How does a small helical binder hold on to a surface that is both greasy and positively charged? This site, on a VapC45 PIN-like domain-containing protein from Gemmatimonadota, sets nonpolar side chains among arginines and histidines. A partner has to negotiate shape and charge together.

All the structures and binding effects described here are inferred by computation, and none is a laboratory observation.

Target sequence: MAEPGGLTFLFDENMPQRLATAMRTHMGERTTHVYDHFGRGGVLDPEVLRVVGENGWFLVSRDRRILRRAPERALIEEFGTGAFFLKDTLDDFCSIARALIHNWPEIKRIARGRERPFVFLIRERGVVRLENRHIR

Starting minibinder, 66 residues: SNPNDGALLAELERQLVPVDAAIDEQQAKRRRRPSDRILDILILLYIRERRIEHAMEEAEARMAAQ

Folding the sequences together gives this model.
Amino acid sequence: MAEPGGLTFLFDENMPQRLATAMRTHMGERTTHVYDHFGRGGVLDPEVLRVVGENGWFLVSRDRRILRRAPERALIEEFGTGAFFLKDTLDDFCSIARALIHNWPEIKRIARGRERPFVFLIRERGVVRLENRHIR
Amino acid sequence: SNPNDGALLAELERQLVPVDAAIDEQQAKRRRRPSDRILDILILLYIRERRIEHAMEEAEARMAAQ
Repeated sequence: MAEPGGLTFLFDENMPQRLATAMRTHMGERTTHVYDHFGRGGVLDPEVLRVVGENGWFLVSRDRRILRRAPERALIEEFGTGAFFLKDTLDDFCSIARALIHNWPEIKRIARGRERPFVFLIRERGVVRLENRHIR
Repeated sequence: SNPNDGALLAELERQLVPVDAAIDEQQAKRRRRPSDRILDILILLYIRERRIEHAMEEAEARMAAQ
């Protein structure tokens, strides 16, 4: 169970599991992965969003298609979800890891300071808010 | 006492060179023979790179505030 006041990040199934582990063990971050939390893959997006929302965690994912589905957008608003999506050209382990690690201080600053719900895009260098009428 | 921020930036840029070179070397090794050990080394190098770049950003921010 996450410690109160700490920032906990759930890496979606499409994120490298090894990266969540390495950030936890080498950076001391509260990073977990869908496979580690649920003990399996194939967890549906609504269940992932419910868990993130119920625990006050933040989602890290590569697949923005979740934002195009009305039920999932409604859950983001209902639970006040903070979410970070990697730019889709970041598609191999090294590019994902480097971008996430480089931007991690800014990601934490946003998670601590921004009123939820929010959705941000992680680029190679930079984290920018995604404009979405249902999230603002 | 802290060194001049311009001198600090120059030193941090020098420190970044061998880190980025090591990253390139490990990425080339990974393309030839992928391994979990190379991934672990790359993660540690990315962490070092971030720490240097963060220090540079802090120095740049102090200079911009003056």

Each mutant is made from the best design so far and compared with it. Mutations are always in the binder, which meets the target with its first and second helices.

## Positions 20 and 46

Consider proline in place of Asp20 and serine in place of Tyr46. Does the pair raise, lower or preserve binding?

Result: It lowers predicted binding sharply, and the starting design stays. Asp20 normally forms a salt bridge with the target's Arg98, while Tyr46 lies against target residues Cys94, Ala97, Arg98 and Ile101. The mutant cannot be placed reliably. Proline may disturb the first helix and serine may leave a hollow, but their effects cannot be separated here.

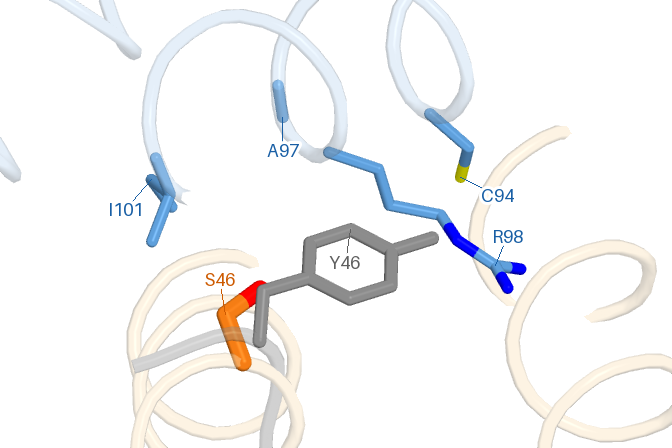
Serine (orange) in place of Tyr46 (gray), with target residues Cys94, Ala97, Arg98 and Ile101 in blue. Only one of the repeated predictions is pictured each time, with dashes for its possible hydrogen bonds; the text counts only contacts that most of the models share.

## Tryptophan at 49

Does tryptophan in place of Glu49 do anything to binding at all?

Result: Yes, it greatly weakens modelled binding and is dropped. Glu49, on the second helix, pairs with the target's Arg98. Tryptophan only grazes that arginine and the target's Arg125, so it seems to give up a charge pair for very little packing.

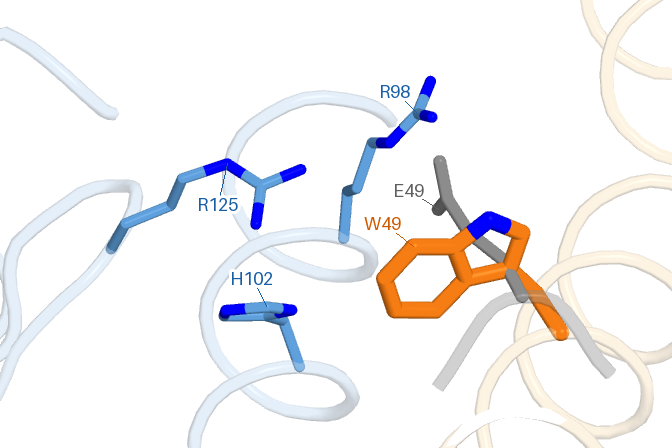
Tryptophan in place of Glu49, beside the target's Arg98, His102 and Arg125.

## Methionine at 43

Does binding rise with methionine in place of Ile43?

Result: No, it is predicted to fall, so isoleucine stays. From the second helix, Ile43 rests on the target's Ala22 and Phe93. Methionine keeps both and also reaches the target's Leu19 and Ile101. The contacts therefore don't explain the loss, though ordering a more flexible side chain may carry a cost.

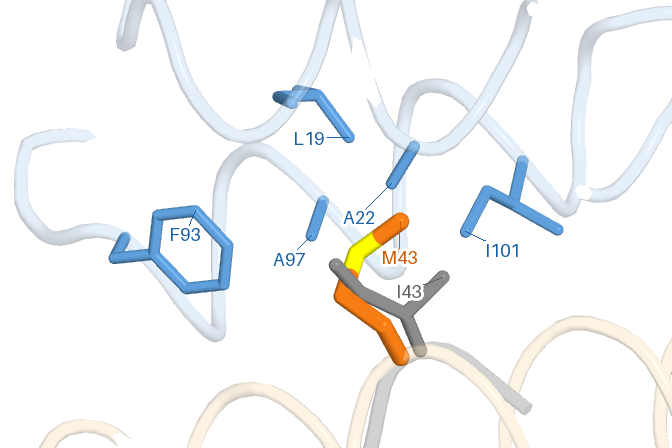
Methionine in place of Ile43, among the target's Leu19, Ala22, Phe93 and Ile101.

## Aspartate at 53

Is the mutant with aspartate in place of Glu53 an improvement?

Result: No, it is a large predicted regression and is set aside. Glu53, on the second helix, makes a hydrogen bond to the target's His102 and a salt bridge with its Arg125. Aspartate keeps the charge on a shorter side chain, yet no dependable complex emerges. Its poorer fit to a helix, or an awkwardly placed charge, could be responsible.

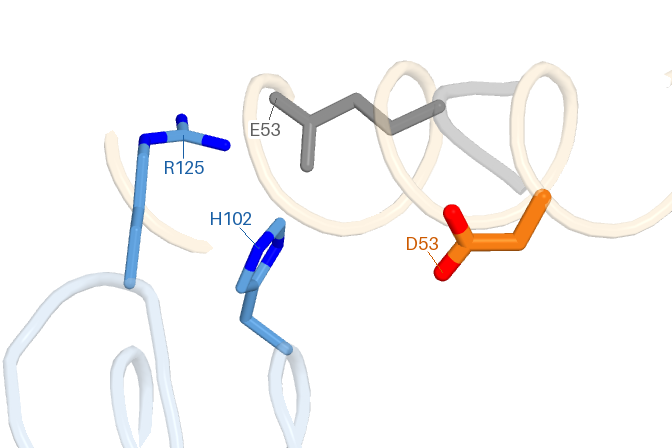
Aspartate in place of Glu53, laid onto the earlier design's pose near the target's His102 and Arg125.

## Positions 49 and 50

Would aspartate in place of Glu49, with tyrosine in place of Arg50, make binding weaker or stronger?

Result: Much weaker, by prediction, so neither is kept. Glu49 pairs with the target's Arg98, and Arg50 lies along its Ile101, His102 and Pro105. With a shorter acid and a stiff ring at these neighboring positions, the binder finds no convincing placement. Either mutation could be at fault.

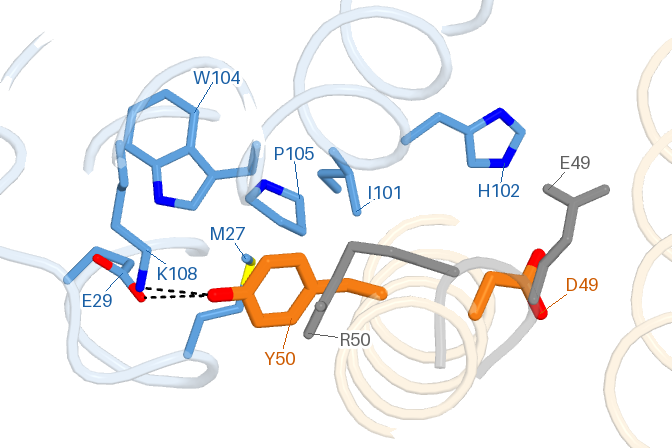
Tyrosine in place of Arg50 and aspartate in place of Glu49, with target residues including Ile101, His102 and Pro105.

## Positions 42 and 53

Consider tyrosine in place of Leu42 and arginine in place of Glu53. Is binding raised, lowered or preserved?

Result: Computed binding is lowered steeply, and the pair is dropped. Leu42 only brushes the target's Cys94, while Glu53 engages its His102 and Arg125. The mutant's position on the target is uncertain. Arginine facing arginine could be repulsive, though the added bulk at 42 may also matter.

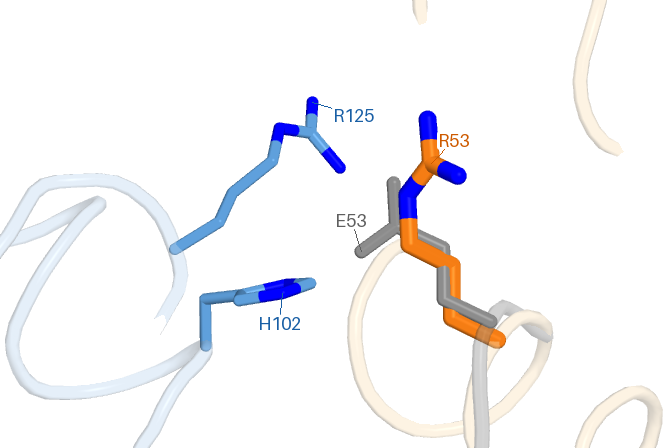
Arginine in place of Glu53, near the target's His102 and Arg125.

## Positions 46 and 50

Does arginine in place of Tyr46, with phenylalanine in place of Arg50, affect binding at all?

Result: Yes, it severely weakens predicted binding, and the starting design stands. The original side chains together cover the target helix from Cys94 to Pro105, and their replacements yield no trustworthy arrangement. A positive charge beside the target's Arg98 is a plausible problem, but neither mutation is tested alone.

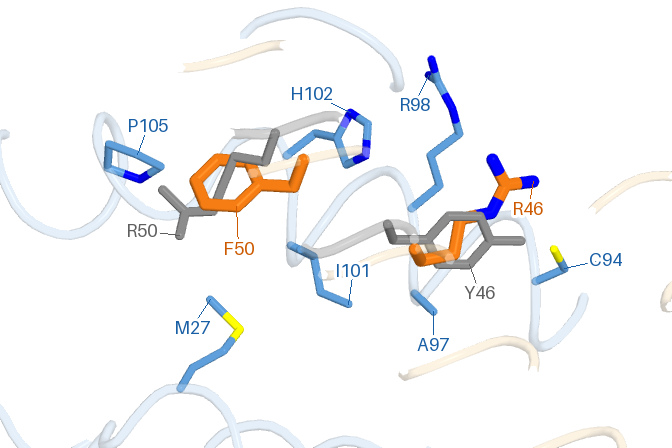
Arginine in place of Tyr46 and phenylalanine in place of Arg50, with target residues including Arg98, Ile101 and His102.

## Aspartate at 49

Does binding rise when aspartate in place of Glu49 is the only mutation?

Result: No, it is predicted to fall a long way, so glutamate stays. The modelled complex becomes unreliable even though the charge is unchanged, which suggests that pairing with the target's Arg98 needs glutamate's reach. This mutation could account for the earlier loss alongside tyrosine at 50, leaving that tyrosine's own effect unknown.

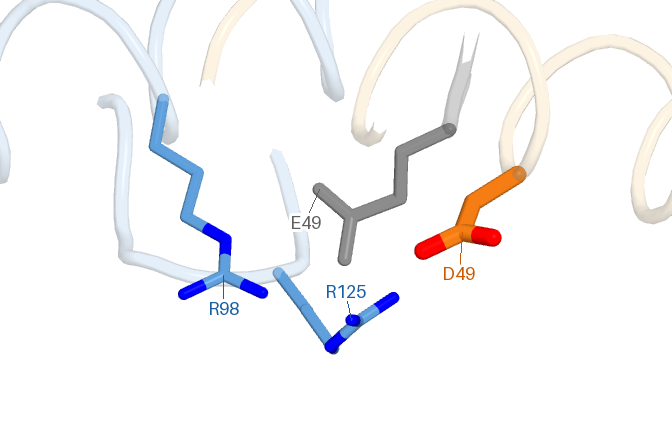
Aspartate in place of Glu49, laid onto the earlier design's pose beside the target's Arg98 and Arg125.

## Positions 40 and 43

Does tryptophan in place of Asp40, with tyrosine in place of Ile43, represent an improvement?

Result: No, it is a major computed regression, and both are discarded. Asp40 forms a salt bridge with the target's Arg18, and Ile43 sits against its Ala22 and Phe93. The mutant has no clear docking position. Two large rings a helical turn apart may be more than this surface can accommodate.

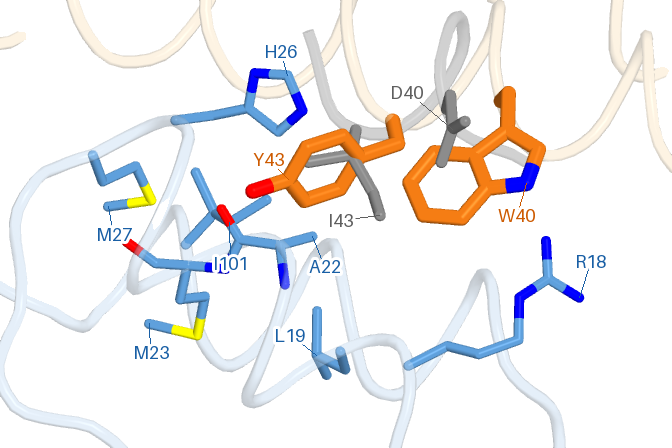
Tyrosine in place of Ile43 and tryptophan in place of Asp40, with target residues including Arg18, Ala22 and His26.

## Asparagine at 39

Would a mutant with asparagine in place of Leu39 bind more weakly than the best design so far, or more strongly?

Result: More strongly, by prediction, and it becomes the best design so far. Leu39, on the second helix, touches the target's Arg18 and Phe93, whereas asparagine keeps only Phe93. On the binder's first helix, Gln27 now meets the target's Cys94, and Arg30 meets the target's Phe93. The smaller, polar residue may let the two helices settle more favorably.

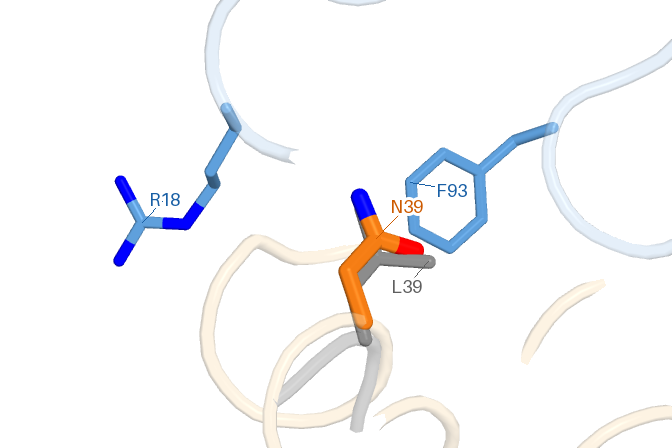
Asparagine in place of Leu39, with the target's Arg18 and Phe93.

## Leucine at 43

Now consider leucine in place of Ile43. Does it raise, lower or preserve binding?

Result: It lowers expected binding greatly and is not kept. In the Asn39 design, Ile43 contacts the target's Leu19, Ala22 and Phe93, but leucine retains only Ala22. The binder's Asp20 and Ile23 also lose the target's Arg98, while other contacts form at the target's Asp92 and Cys94. Moving one branch of a side chain appears to shift the wider interface.

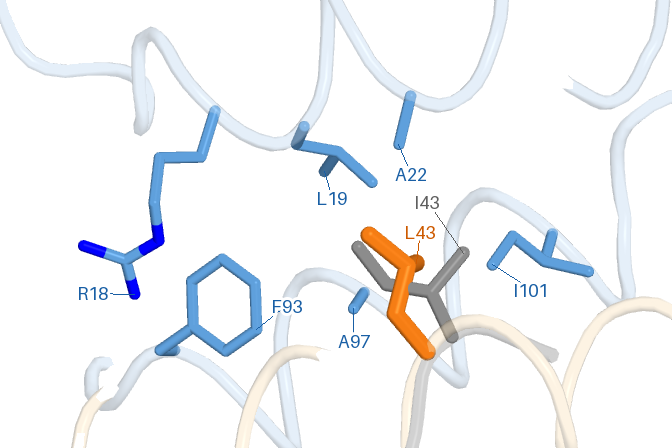
Leucine in place of Ile43, with target residues including Leu19, Ala22 and Phe93.

## Lysine at 43

Does lysine in place of Ile43 do anything to binding?

Result: Yes, it weakens modelled binding drastically, and isoleucine stays. No credible bound arrangement is found. The target's Leu19, Ala22 and Phe93 make a nonpolar seat for isoleucine, and burying a charge there is probably costly.

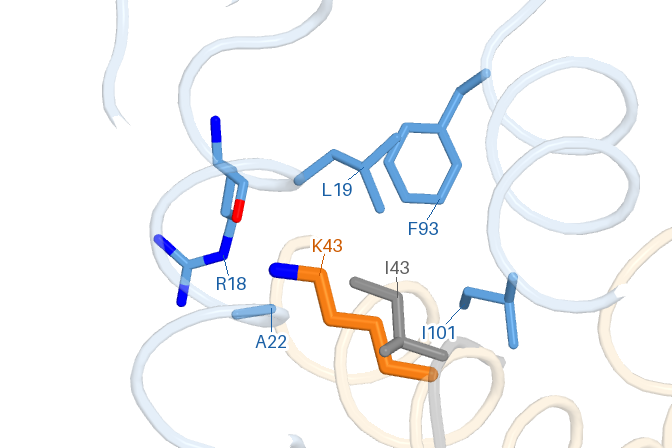
Lysine in place of Ile43, laid onto the earlier design's pose near the target's Leu19, Ala22 and Phe93.

## Positions 46 and 49

Does binding rise with tryptophan in place of Tyr46 and aspartate in place of Glu49?

Result: No, computed binding falls heavily, and the Asn39 design remains. There, Tyr46 covers the target's Ala97, Arg98 and Ile101, while Glu49 pairs with the target's Arg98 and hydrogen bonds to its His102. The mutant's placement is unresolved. Aspartate was already damaging alone, so this says little about tryptophan.

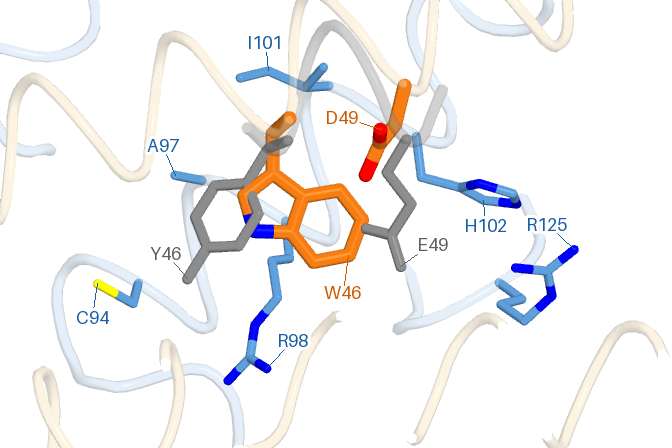
Tryptophan in place of Tyr46 and aspartate in place of Glu49, with target residues including Arg98, Ile101 and His102.

## Positions 44 and 46

Is arginine in place of Leu44, with isoleucine in place of Tyr46, an improvement?

Result: No, it is a steep predicted regression, and neither is carried forward. Leu44 leans on the target's His26, which arginine hardly touches. Isoleucine keeps tyrosine's target partners, Ala97, Arg98 and Ile101, yet the binder's Ile23 and Arg30 lose the target's Arg98 and Cys94 respectively. Either mutation might be loosening the first helix's hold.

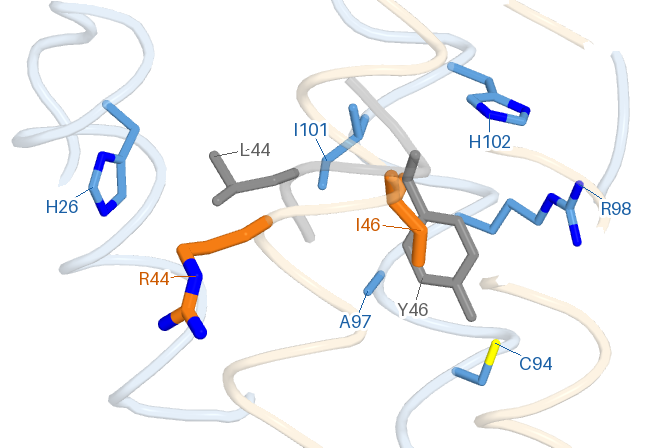
Isoleucine in place of Tyr46 and arginine in place of Leu44, with target residues including His26, Ala97, Arg98 and Ile101.

## Positions 40 and 53

Would glutamine in place of Asp40, with valine in place of Glu53, make binding weaker or stronger?

Result: Stronger, by prediction, and both join Asn39 in the best design so far. Position 40 trades a salt bridge with the target's Arg18 for packing against its His26. Valine gives up the polar links to the target's His102 and Arg125 and scarcely reaches either.

Elsewhere, the binder's Ile43 gains the target's Met27, and Arg50 hydrogen bonds to the backbone of the target's Ile101, while binder residues Ile23, Arg30 and Asp36 lose some packing. A better overall seating may outweigh the lost charge pairs, though neither mutation can take the credit alone.

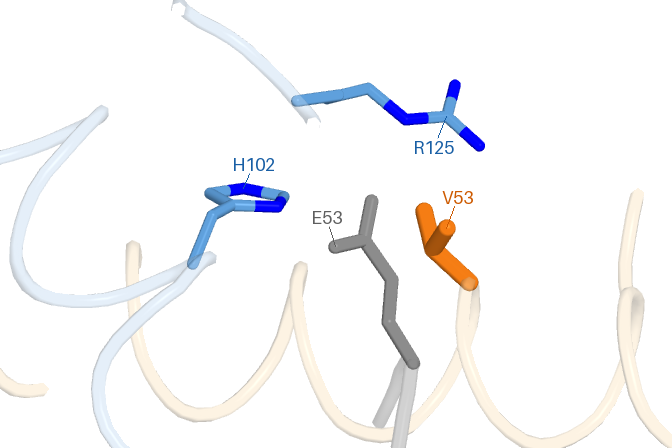
Valine in place of Glu53, near the target's His102 and Arg125.

## Glutamine at 20

Consider glutamine in place of Asp20. Does it raise, lower or preserve binding?

Result: It roughly preserves predicted binding, so the best design so far is unchanged. The salt bridge with the target's Arg98 gives way to glancing contact with that residue and the target's Arg125. This bridge looks dispensable, perhaps because the binder's Glu49 serves the same arginine.

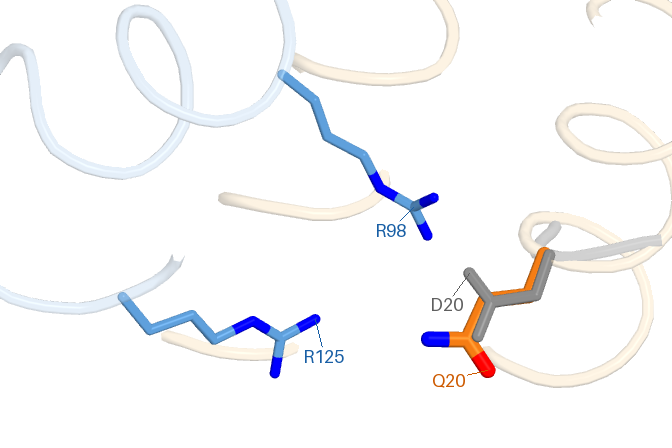
Glutamine in place of Asp20, beside the target's Arg98 and Arg125.

## What this target wants

The best design overall has asparagine in place of Leu39, glutamine in place of Asp40 and valine in place of Glu53. It is predicted to bind far better than the start, and its interface is modelled with confidence.

Final sequence: SNPNDGALLAELERQLVPVDAAIDEQQAKRRRRPSDRINQILILLYIRERRIVHAMEEAEARMAAQ

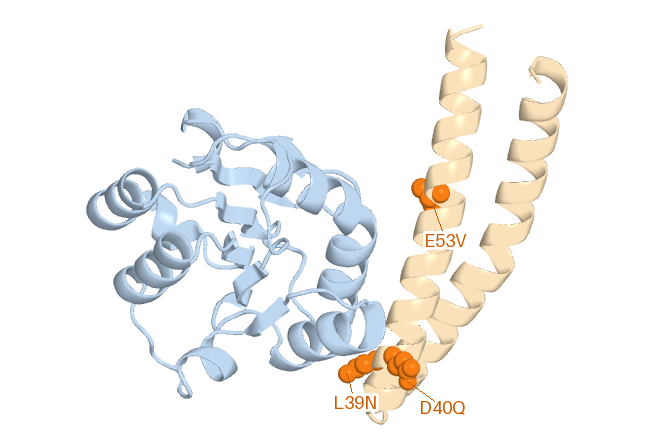
The final complex, with the target pale blue, the binder pale orange and side chains that differ from the start as orange spheres.

The predictions favor an interface carried by the binder's second helix. The clearest preferences are isoleucine at 43, against the target's Ala22, Met27 and Ile101, and glutamate at 49, reaching the target's Arg98. Even their close relatives, leucine and aspartate, fare badly. Tyr46 and Arg50 also look worth keeping for their contacts around the target's Ile101, although they are only ever changed in double mutants.

Around this core, the predictions favor asparagine at 39 and the combination of glutamine at 40 with valine at 53, and they accept aspartate or glutamine at 20. They argue against reshaping or charging position 43, putting a shorter acid or a bulky ring at 49, and using aspartate at 53. Even on this positively charged surface, they favor keeping one well-placed glutamate and a close nonpolar fit over preserving every salt bridge.